Q: The target is a bacterial superinfection exclusion protein: MTKKLRIWHVPQVPGERMIVEVPDLASARLVLNTLAQYDLFQLEQNIKPDFANAQGLEVLDPATGEWEDWYDDETGLSFEEYCIEGYLDQPTDSE

The starting nanobody, numbered sequentially, is: QVQLVESGGGLVQPGRSLRLSCAASGYTIAFKLVAWYRQAPGKQRELVASITSYGRTRYADSVKGRFTISRDNGKNTVYLQMNSLKPEDTAVYYCNVWNRGYWGQGTQVTVSS

This is the structural model for those sequences.
């Protein structure tokens, strides 16, 4: 079964985490990128004077019922590392 | 103004060292992954090294053991220490903060006899 995923985003540290459940890693990247771009947009439009954001991806551990930091099972990479190393941009093998 | 400025490049002989700096202003990079990339003429930009907000570092195989990435969050700056430089390290070096959409001018590193 597909593991349950959620992103968290803090637009200004220290602060409350905004939580969004997401269906997959591609959606997680899109939501995190959009929230980070929105922080920059707000700065550029003089809506806020600065920002110091923080973000992450969590997975629900079905055994404990607790949300934990997501790491790729094969590589051990965090989500940020996984994204910059191009794993989400790799084509799947042909059928 | 949001700026991310690379510095520290130069012309050096093989086997020498350089230290690059990536200084940010207008926003705080302490909570973000920062990475160094390089682009040689006629080649695609490639990931060289990364450092997470919690200090984990990763390196491309071609530079592992020779390059060290570090961060000084008090100065809002990330560094790349490049030792044992080789001609194939010649490139423009860029830093980038994860999910930022722009690239600066970079800093030129040239390794030649």
């Amino acid at each position: 079964m597909t593991k349950k995923l959620r992103i968290w985003h803090v637009p200004q540290v220290p602060g409350e985490r905004m939580i969004v459940e997401v269906p997959d890693l591609a959606s997680a990247r899109l939501v995190l990128n959009t929230l980070a771009q929105y922080d920059l947009f707000q700065l550029e439009q003089n809506i806020k004077p600065d920002f110091a954001n923080a973000q992450g991806l969590e997975v629900l551990d079905p055994a404990t019922g607790e949300w934990e930091d997501w790491y790729d099972d094969e590589t051990g990479l965090s989500f940020e590392e996984y994204c910059i190393e191009g794993y989400l941009d790799q084509p799947t093998d042909s059928e | 103004q949001v700026q991310l400025v690379e510095s520290g490049g130069g012309l050096v002989q093989p086997g020498r060292s350089l230290r690059l700096s990536c200084a940010a202003s207008g926003y705080t990079i302490a909570f973000k992954l920062v990475a160094w990339y390089r682009q040689a003429p006629g080649k695609q930009r490639e990931l060289v090294a990364s450092i997470t907000s919690y200090g984990r570092t990763r390196y491309a195989d071609s530079v592992k053991g020779r390059f060290t990435i570090s961060r000084d969050n008090g100065k809002n700056t990330v560094y790349l220490q490049m030792n044992s430089l080789k001609p194939e390290d010649t490139a423009v070096y860029y830093c980038n903060v994860w999910n930022r959409g722009y690239w600066g001018q970079g800093t030129q590193v040239t390794v030649s006899s």

A: All structures and effects here come from computation, not from experiment.

Q: The first design is S53R/G101L. Binder Ser53 in CDR2 and Gly101 in CDR3 have no stable target contacts. What happens?

A: It outperforms the start in silico and becomes the incumbent. Arg53 hydrogen-bonds to the backbone of target Gln55 and forms a salt bridge with Glu80, while Leu101 lies against target Ala36 and Gln37. Either new attachment could outweigh binder Arg100 leaving target Leu40.

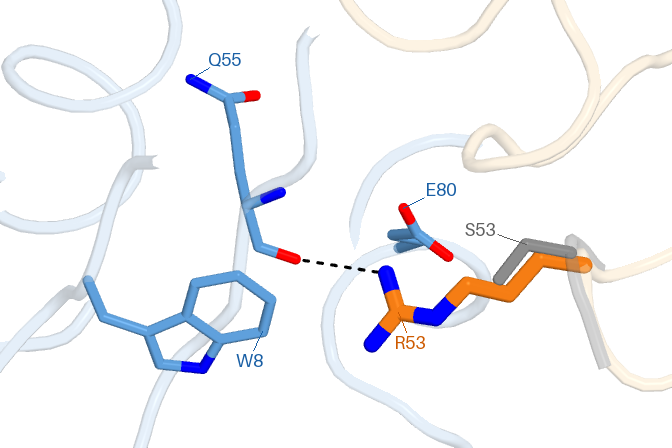
S53R near target Trp8, Gln55 and Glu80, with the old side chain gray, the new one orange and the target blue. Each close-up shows one of several predicted models, with close polar atoms joined by dashes; the text counts only contacts that most of the models share.

Q: What about Y27F/K32E/R58N/R100P? On the target, Tyr27 touches Phe51, Lys32 hydrogen-bonds to Asn53 and Gln55, Arg58 meets Leu77, Glu81 and Glu85, and Arg100 grazes Ile84.

A: The modelled interaction gets weaker. Phe27 keeps its partner, and Pro100 gains target Ala36, Gln37, Leu40 and Phe51. However, Glu32 loses the hydrogen bonds, and Asn58 trades a salt bridge to target Glu85 for a hydrogen bond to Glu81. Removing positive charge probably suits this acidic target poorly.

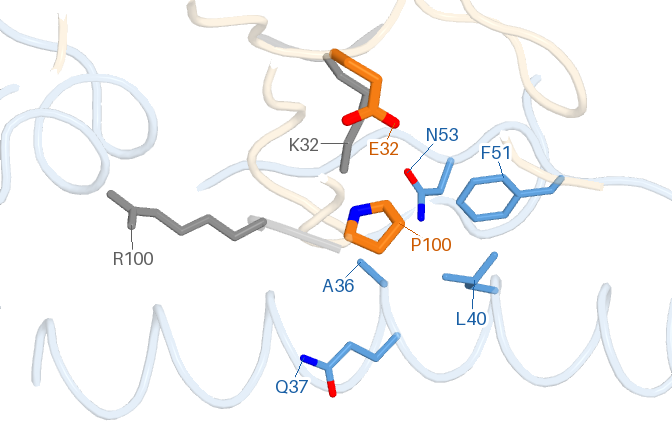
R100P and K32E with target Ala36, Gln37, Leu40, Phe51 and Asn53, the old binder superposed on the new pose.

Q: And Y27K/F31L/K32L/L101H? Binder Phe31 in CDR1 rests on target Val13, Ala52 and Ala54; the other three have the contacts just described.

A: Predicted binding is much weaker. Positions 31, 32 and 101 disengage, Lys27 only brushes the target, and binder Thr28 loses its backbone hydrogen bond to target Phe51. CDR1 seems to loosen, though no single change can be blamed.

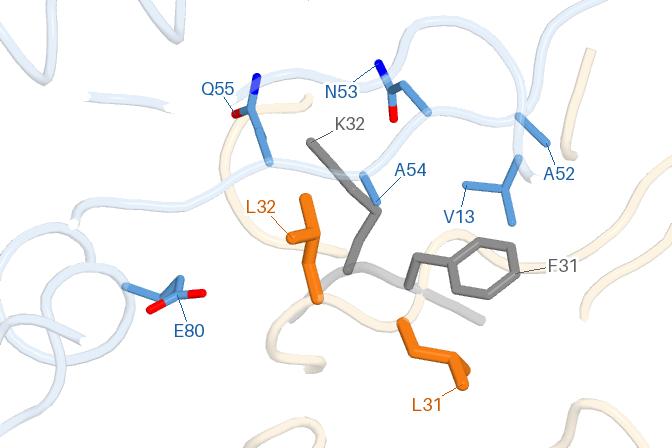
F31L and K32L beside target Val13, Ala52, Asn53, Ala54, Gln55 and Glu80.

Q: How does F31S/T52Y/W98E/L101T fare? Besides Phe31 and Leu101, it replaces Thr52, against target Glu81, and Trp98, against target Leu32, Glu80 and Cys83.

A: It underperforms badly in silico, and no reliable binding arrangement emerges. Losing two aromatic rings and placing a carboxylate near target Glu80 are plausible causes.

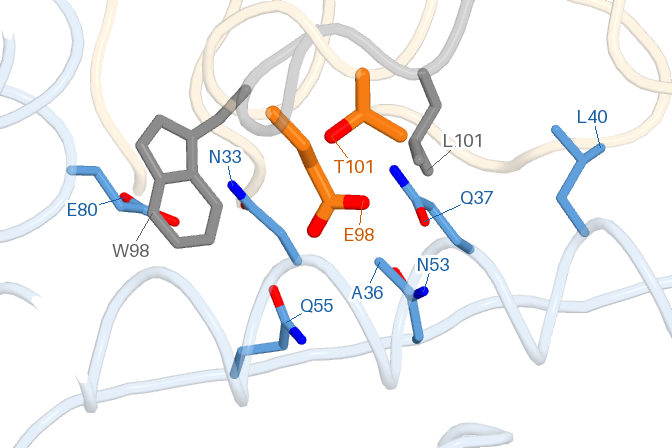
W98E and L101T superposed on the earlier pose, with target Asn33, Ala36, Gln37, Leu40, Asn53, Gln55 and Glu80.

Q: What does N99P do? This CDR3 asparagine hydrogen-bonds to target Asn33 and touches Ala36.

A: The design is predicted to bind more tightly and is the new incumbent. Pro99 nestles against target Asn33, Ala36 and Gln55. Its compact ring may fit well enough, or steady the loop enough, to repay the lost hydrogen bond.

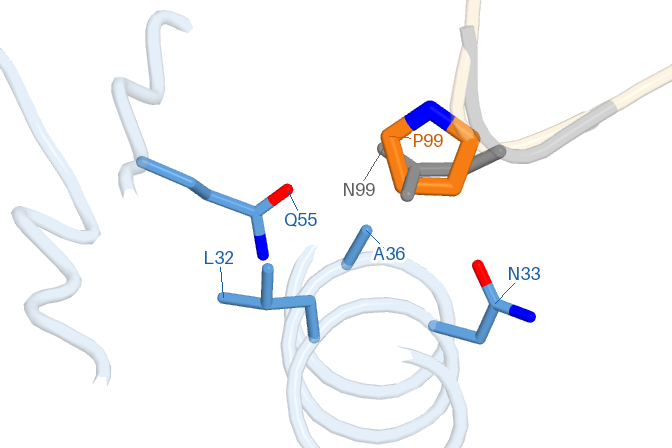
N99P among target Leu32, Asn33, Ala36 and Gln55.

Q: Next is F31L/A35V/S50K/P99L. Phe31 sits on target Val13 and Ala54, Pro99 is as just described, and Ala35 and Ser50 skim target Ile84.

A: The modelled interaction gets far weaker, with no dependable pose to inspect. Three side chains grow near the target, so crowding may compound the loss of the phenyl ring.

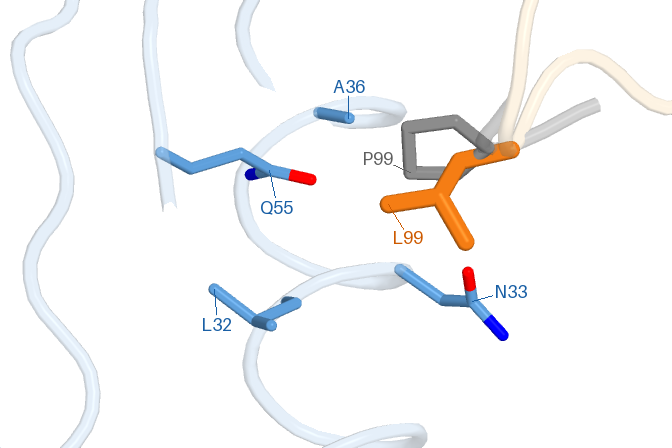
P99L with target Leu32, Asn33, Ala36 and Gln55.

Q: What about T28I/K32H? Thr28 touches target Ala52 and bonds backbone to backbone with Phe51, while Lys32 bonds to target Asn53 and Gln55.

A: The prediction is essentially unchanged, so the incumbent stays. Ile28 keeps both contacts, and His32 concentrates its hydrogen bonds on target Asn53. Position 32 may need a hydrogen-bonding group more than a full charge.

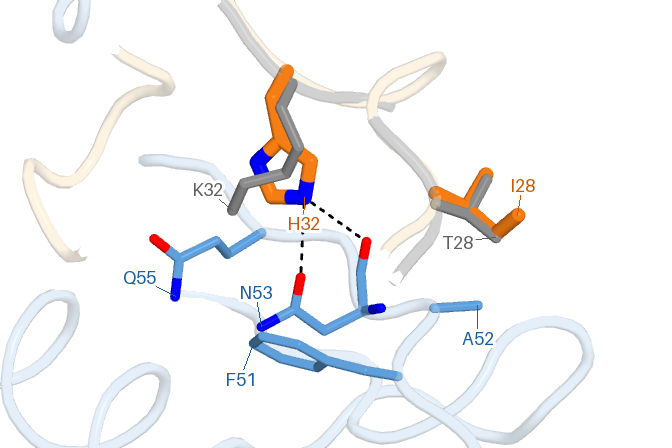
K32H and T28I along target Phe51, Ala52, Asn53 and Gln55.

Q: And F31L/K32A/R53S/L101G? Phe31 and Lys32 sit as before, Arg53 touches target Trp8 and the Gln55 backbone, and Leu101 now meets target Leu40.

A: It is predicted to bind much more weakly. Leu31 reaches target Val13 and Ala52, but the other three positions lose contact, probably because the shortened side chains cannot span the gap.

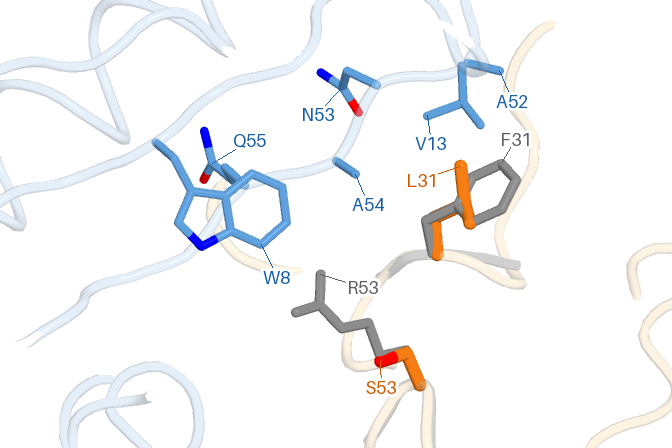
F31L and R53S with target Trp8, Val13, Ala52, Asn53, Ala54 and Gln55.

Q: How about R53E/P99L/L101M/Y102M? The first three hold the contacts already given, and binder Tyr102 leans on target Leu40.

A: This design falls far below the incumbent in silico. Glu53 sits near target Glu80, where repulsion is likely. Leu99 and Met101 find contacts, but Met102 finds none, and binder Trp98 loses target Phe79, Cys83 and Ile84, suggesting that the bulkier Leu99 displaces it.

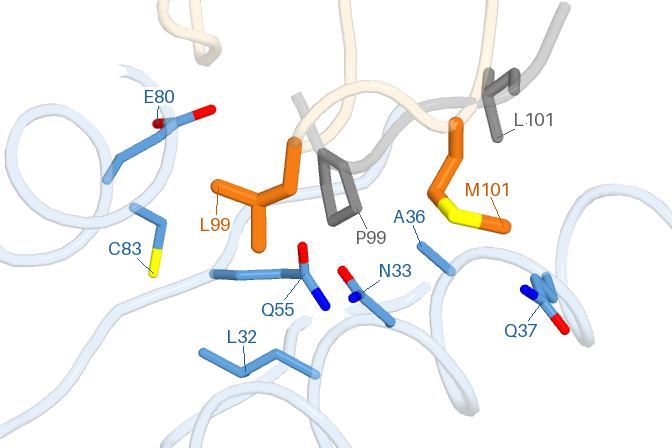
P99L and L101M amid target Leu32, Asn33, Ala36, Gln37, Gln55, Glu80 and Cys83.

Q: What happens with F31M/S50W/R56K/Y102L? Arg56 bonds to the backbone of target Gly76 and pairs with Glu81; Phe31, Ser50 and Tyr102 sit as before.

A: Modelled binding weakens sharply. Trp50 gains target Glu81, Ile84 and Glu85, and Lys56 keeps the salt bridge. Yet Met31 and Leu102 make only glancing contact, and binder Lys32 and Arg53 both lose target Gln55. The large indole may shift the binder away from that side.

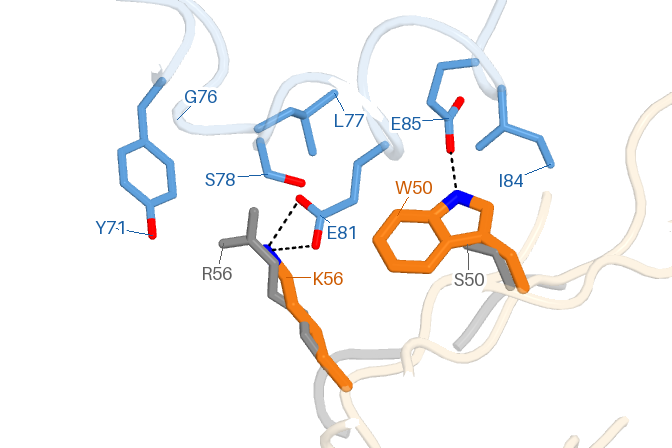
R56K and S50W facing target Tyr71, Gly76, Leu77, Ser78, Glu81, Ile84 and Glu85.

Q: And T52W/R58S, in CDR2? Thr52 touches target Glu81, while Arg58 lies on target Leu77 and Glu81 and pairs with Glu85.

A: It underperforms in silico. Trp52 spreads over target Tyr71, Ser78, Glu80 and Glu81, but Ser58 forms no salt bridge and binder Leu47 loses target Glu85. The added surface apparently does not make up for these losses.

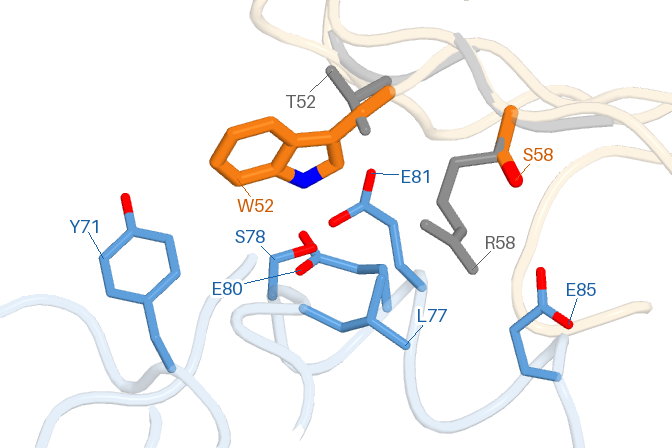
T52W and R58S with target Tyr71, Leu77, Ser78, Glu80, Glu81 and Glu85.

Q: What of A30S, at a CDR1 position with no lasting target contact?

A: The modelled interaction stays about level. Ser30 also stays clear of the target, which likely explains the tolerance.

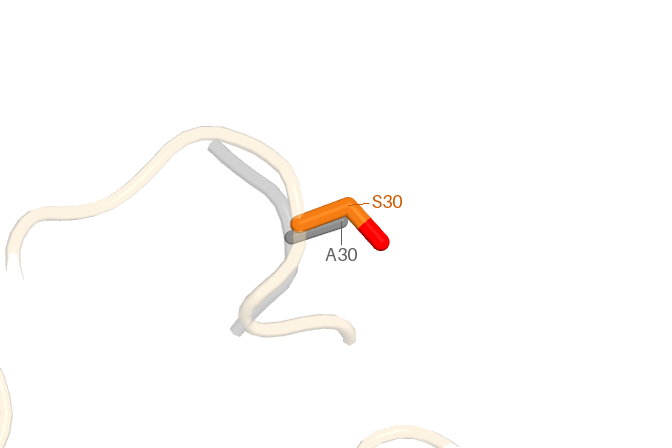
A30S, with no target residue near enough to draw.

Q: And Y102L alone, replacing the ring on target Leu40?

A: Predicted binding hardly moves. Leu102 only grazes that residue, so the tyrosine's packing appears to contribute little.

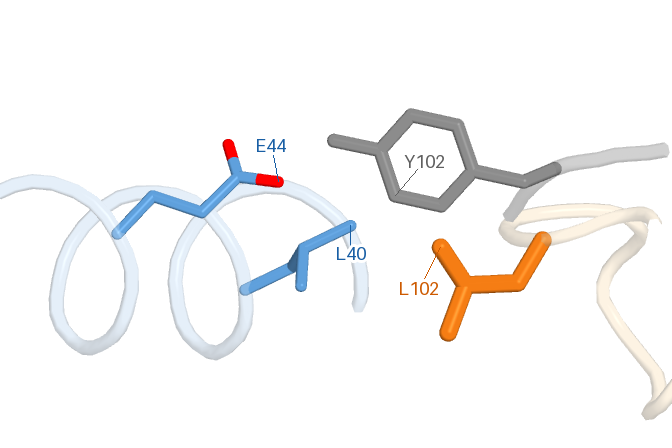
Y102L beside target Leu40 and Glu44.

Q: How does Y27E/F31M/T52S/R53Y fare? On the target, Tyr27 touches Phe51, Phe31 touches Val13 and Ala54, Thr52 touches Glu81, and Arg53 touches Trp8 and Gln55.

A: It roughly matches the incumbent in silico, without replacing it. Glu27 keeps target Phe51, which binder Val2 now also reaches, but Met31 and Tyr53 disengage and Ser52 nearly does. The contacts do not explain why this costs so little.

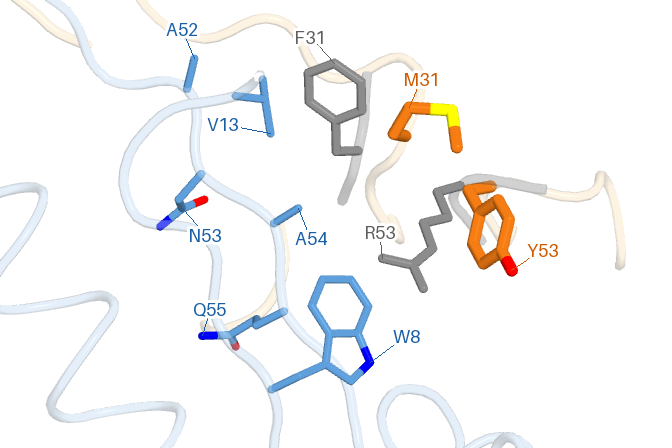
F31M and R53Y with target Trp8, Val13, Ala52, Asn53, Ala54 and Gln55.

Q: What about G26E/P99S/R100I/Y102R? Gly26 skims target Leu43 and Phe51, Pro99 meets target Asn33, Ala36 and Gln55, Arg100 has no stable partner, and Tyr102 touches target Leu40.

A: The modelled interaction gets stronger, making this the incumbent. Ser99 hydrogen-bonds to target Gln55, Ile100 covers target Phe51, and Arg102 keeps target Leu40 while adding a salt bridge to Glu44. Glu26 remains peripheral. Better matching of nonpolar and charged surfaces probably helps, though the changes cannot be separated.

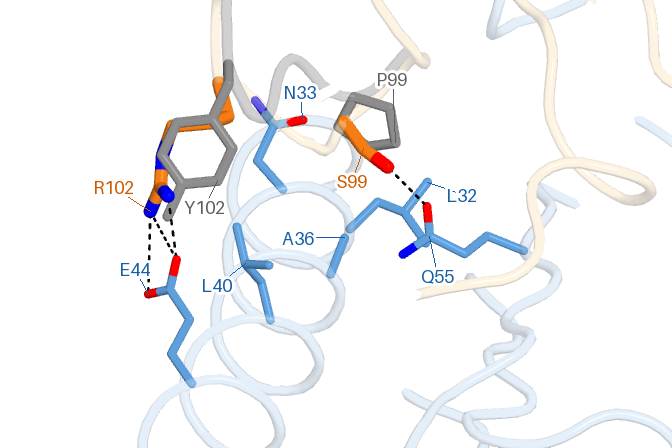
P99S and Y102R with target Leu32, Asn33, Ala36, Leu40, Glu44 and Gln55.

Q: What does F31V do? Here Phe31 covers target Val13, Ala52 and Ala54.

A: Predicted binding becomes far weaker. Val31 merely brushes target Asn53 and Ala54, and binder Thr28 loses target Phe51 and Ala52. Valine seems too short to fill this patch and keep CDR1 seated.

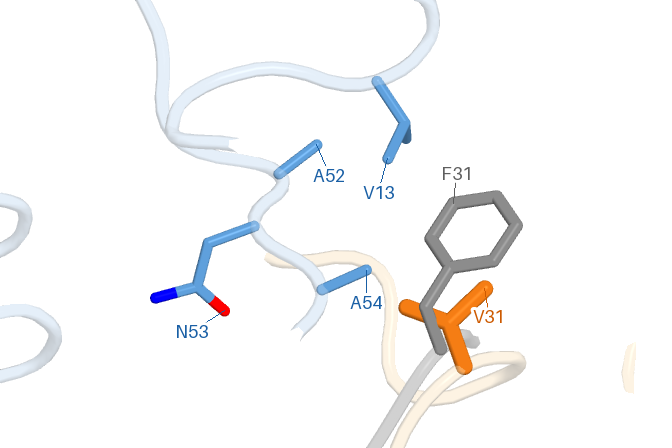
F31V opposite target Val13, Ala52, Asn53 and Ala54.

Q: And F31L/R102Y, replacing that same ring and the arginine on target Leu40 and Glu44?

A: It underperforms in silico. Leu31 retains only target Val13, and Tyr102 has no stable contact. Reduced packing and the lost salt bridge may both matter, despite new backbone bonds from binder Glu26 and Ser99.

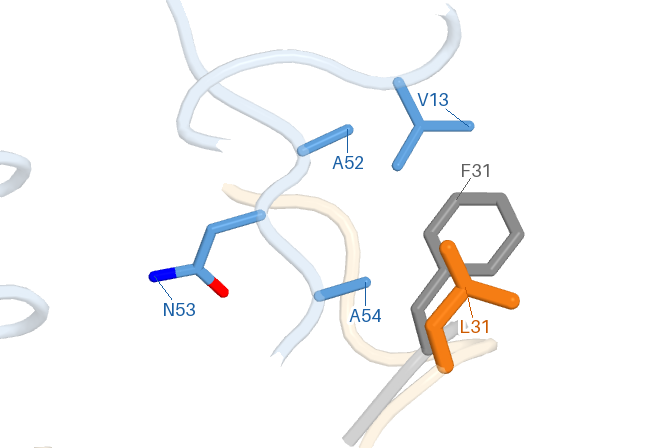
F31L opposite target Val13, Ala52, Asn53 and Ala54.

Q: Which design is best overall?

A: The one carrying G26E/S53R/N99S/R100I/G101L/Y102R, which far outperforms the start in silico: QVQLVESGGGLVQPGRSLRLSCAASEYTIAFKLVAWYRQAPGKQRELVASITRYGRTRYADSVKGRFTISRDNGKNTVYLQMNSLKPEDTAVYYCNVWSILRWGQGTQVTVSS

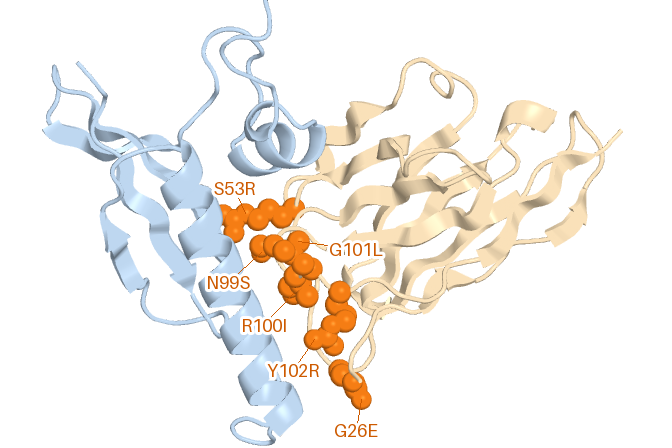
The final complex, with the target pale blue, the binder pale orange and the changed side chains as orange spheres.

Q: What does this target want from a binder?

A: The predictions favor two aromatic anchors: Phe31 on target Val13, Ala52 and Ala54, and Trp98 on target Leu32, Phe79, Glu80, Cys83 and Ile84. Only position 31 is tested alone, and one design tolerates methionine there. Binder Leu33 and Leu47 cover target Ile84, while Tyr27, Ile100 and the Thr28 backbone engage target Phe51.

They also favor positive side chains at binder positions 56, 58 and 102, facing target Glu81, Glu85 and Glu44, along with a hydrogen-bonding residue at 32 and a compact one at 99. Arg53 and Leu101 arrive with a gain but hold no steady contacts in the final model.

Shrinking Phe31 to valine is clearly disfavored. Judging from combined changes, it is also best to avoid leucine at 31 or 99, bulk at 50, loss of Arg58, and acidic side chains near target Glu80.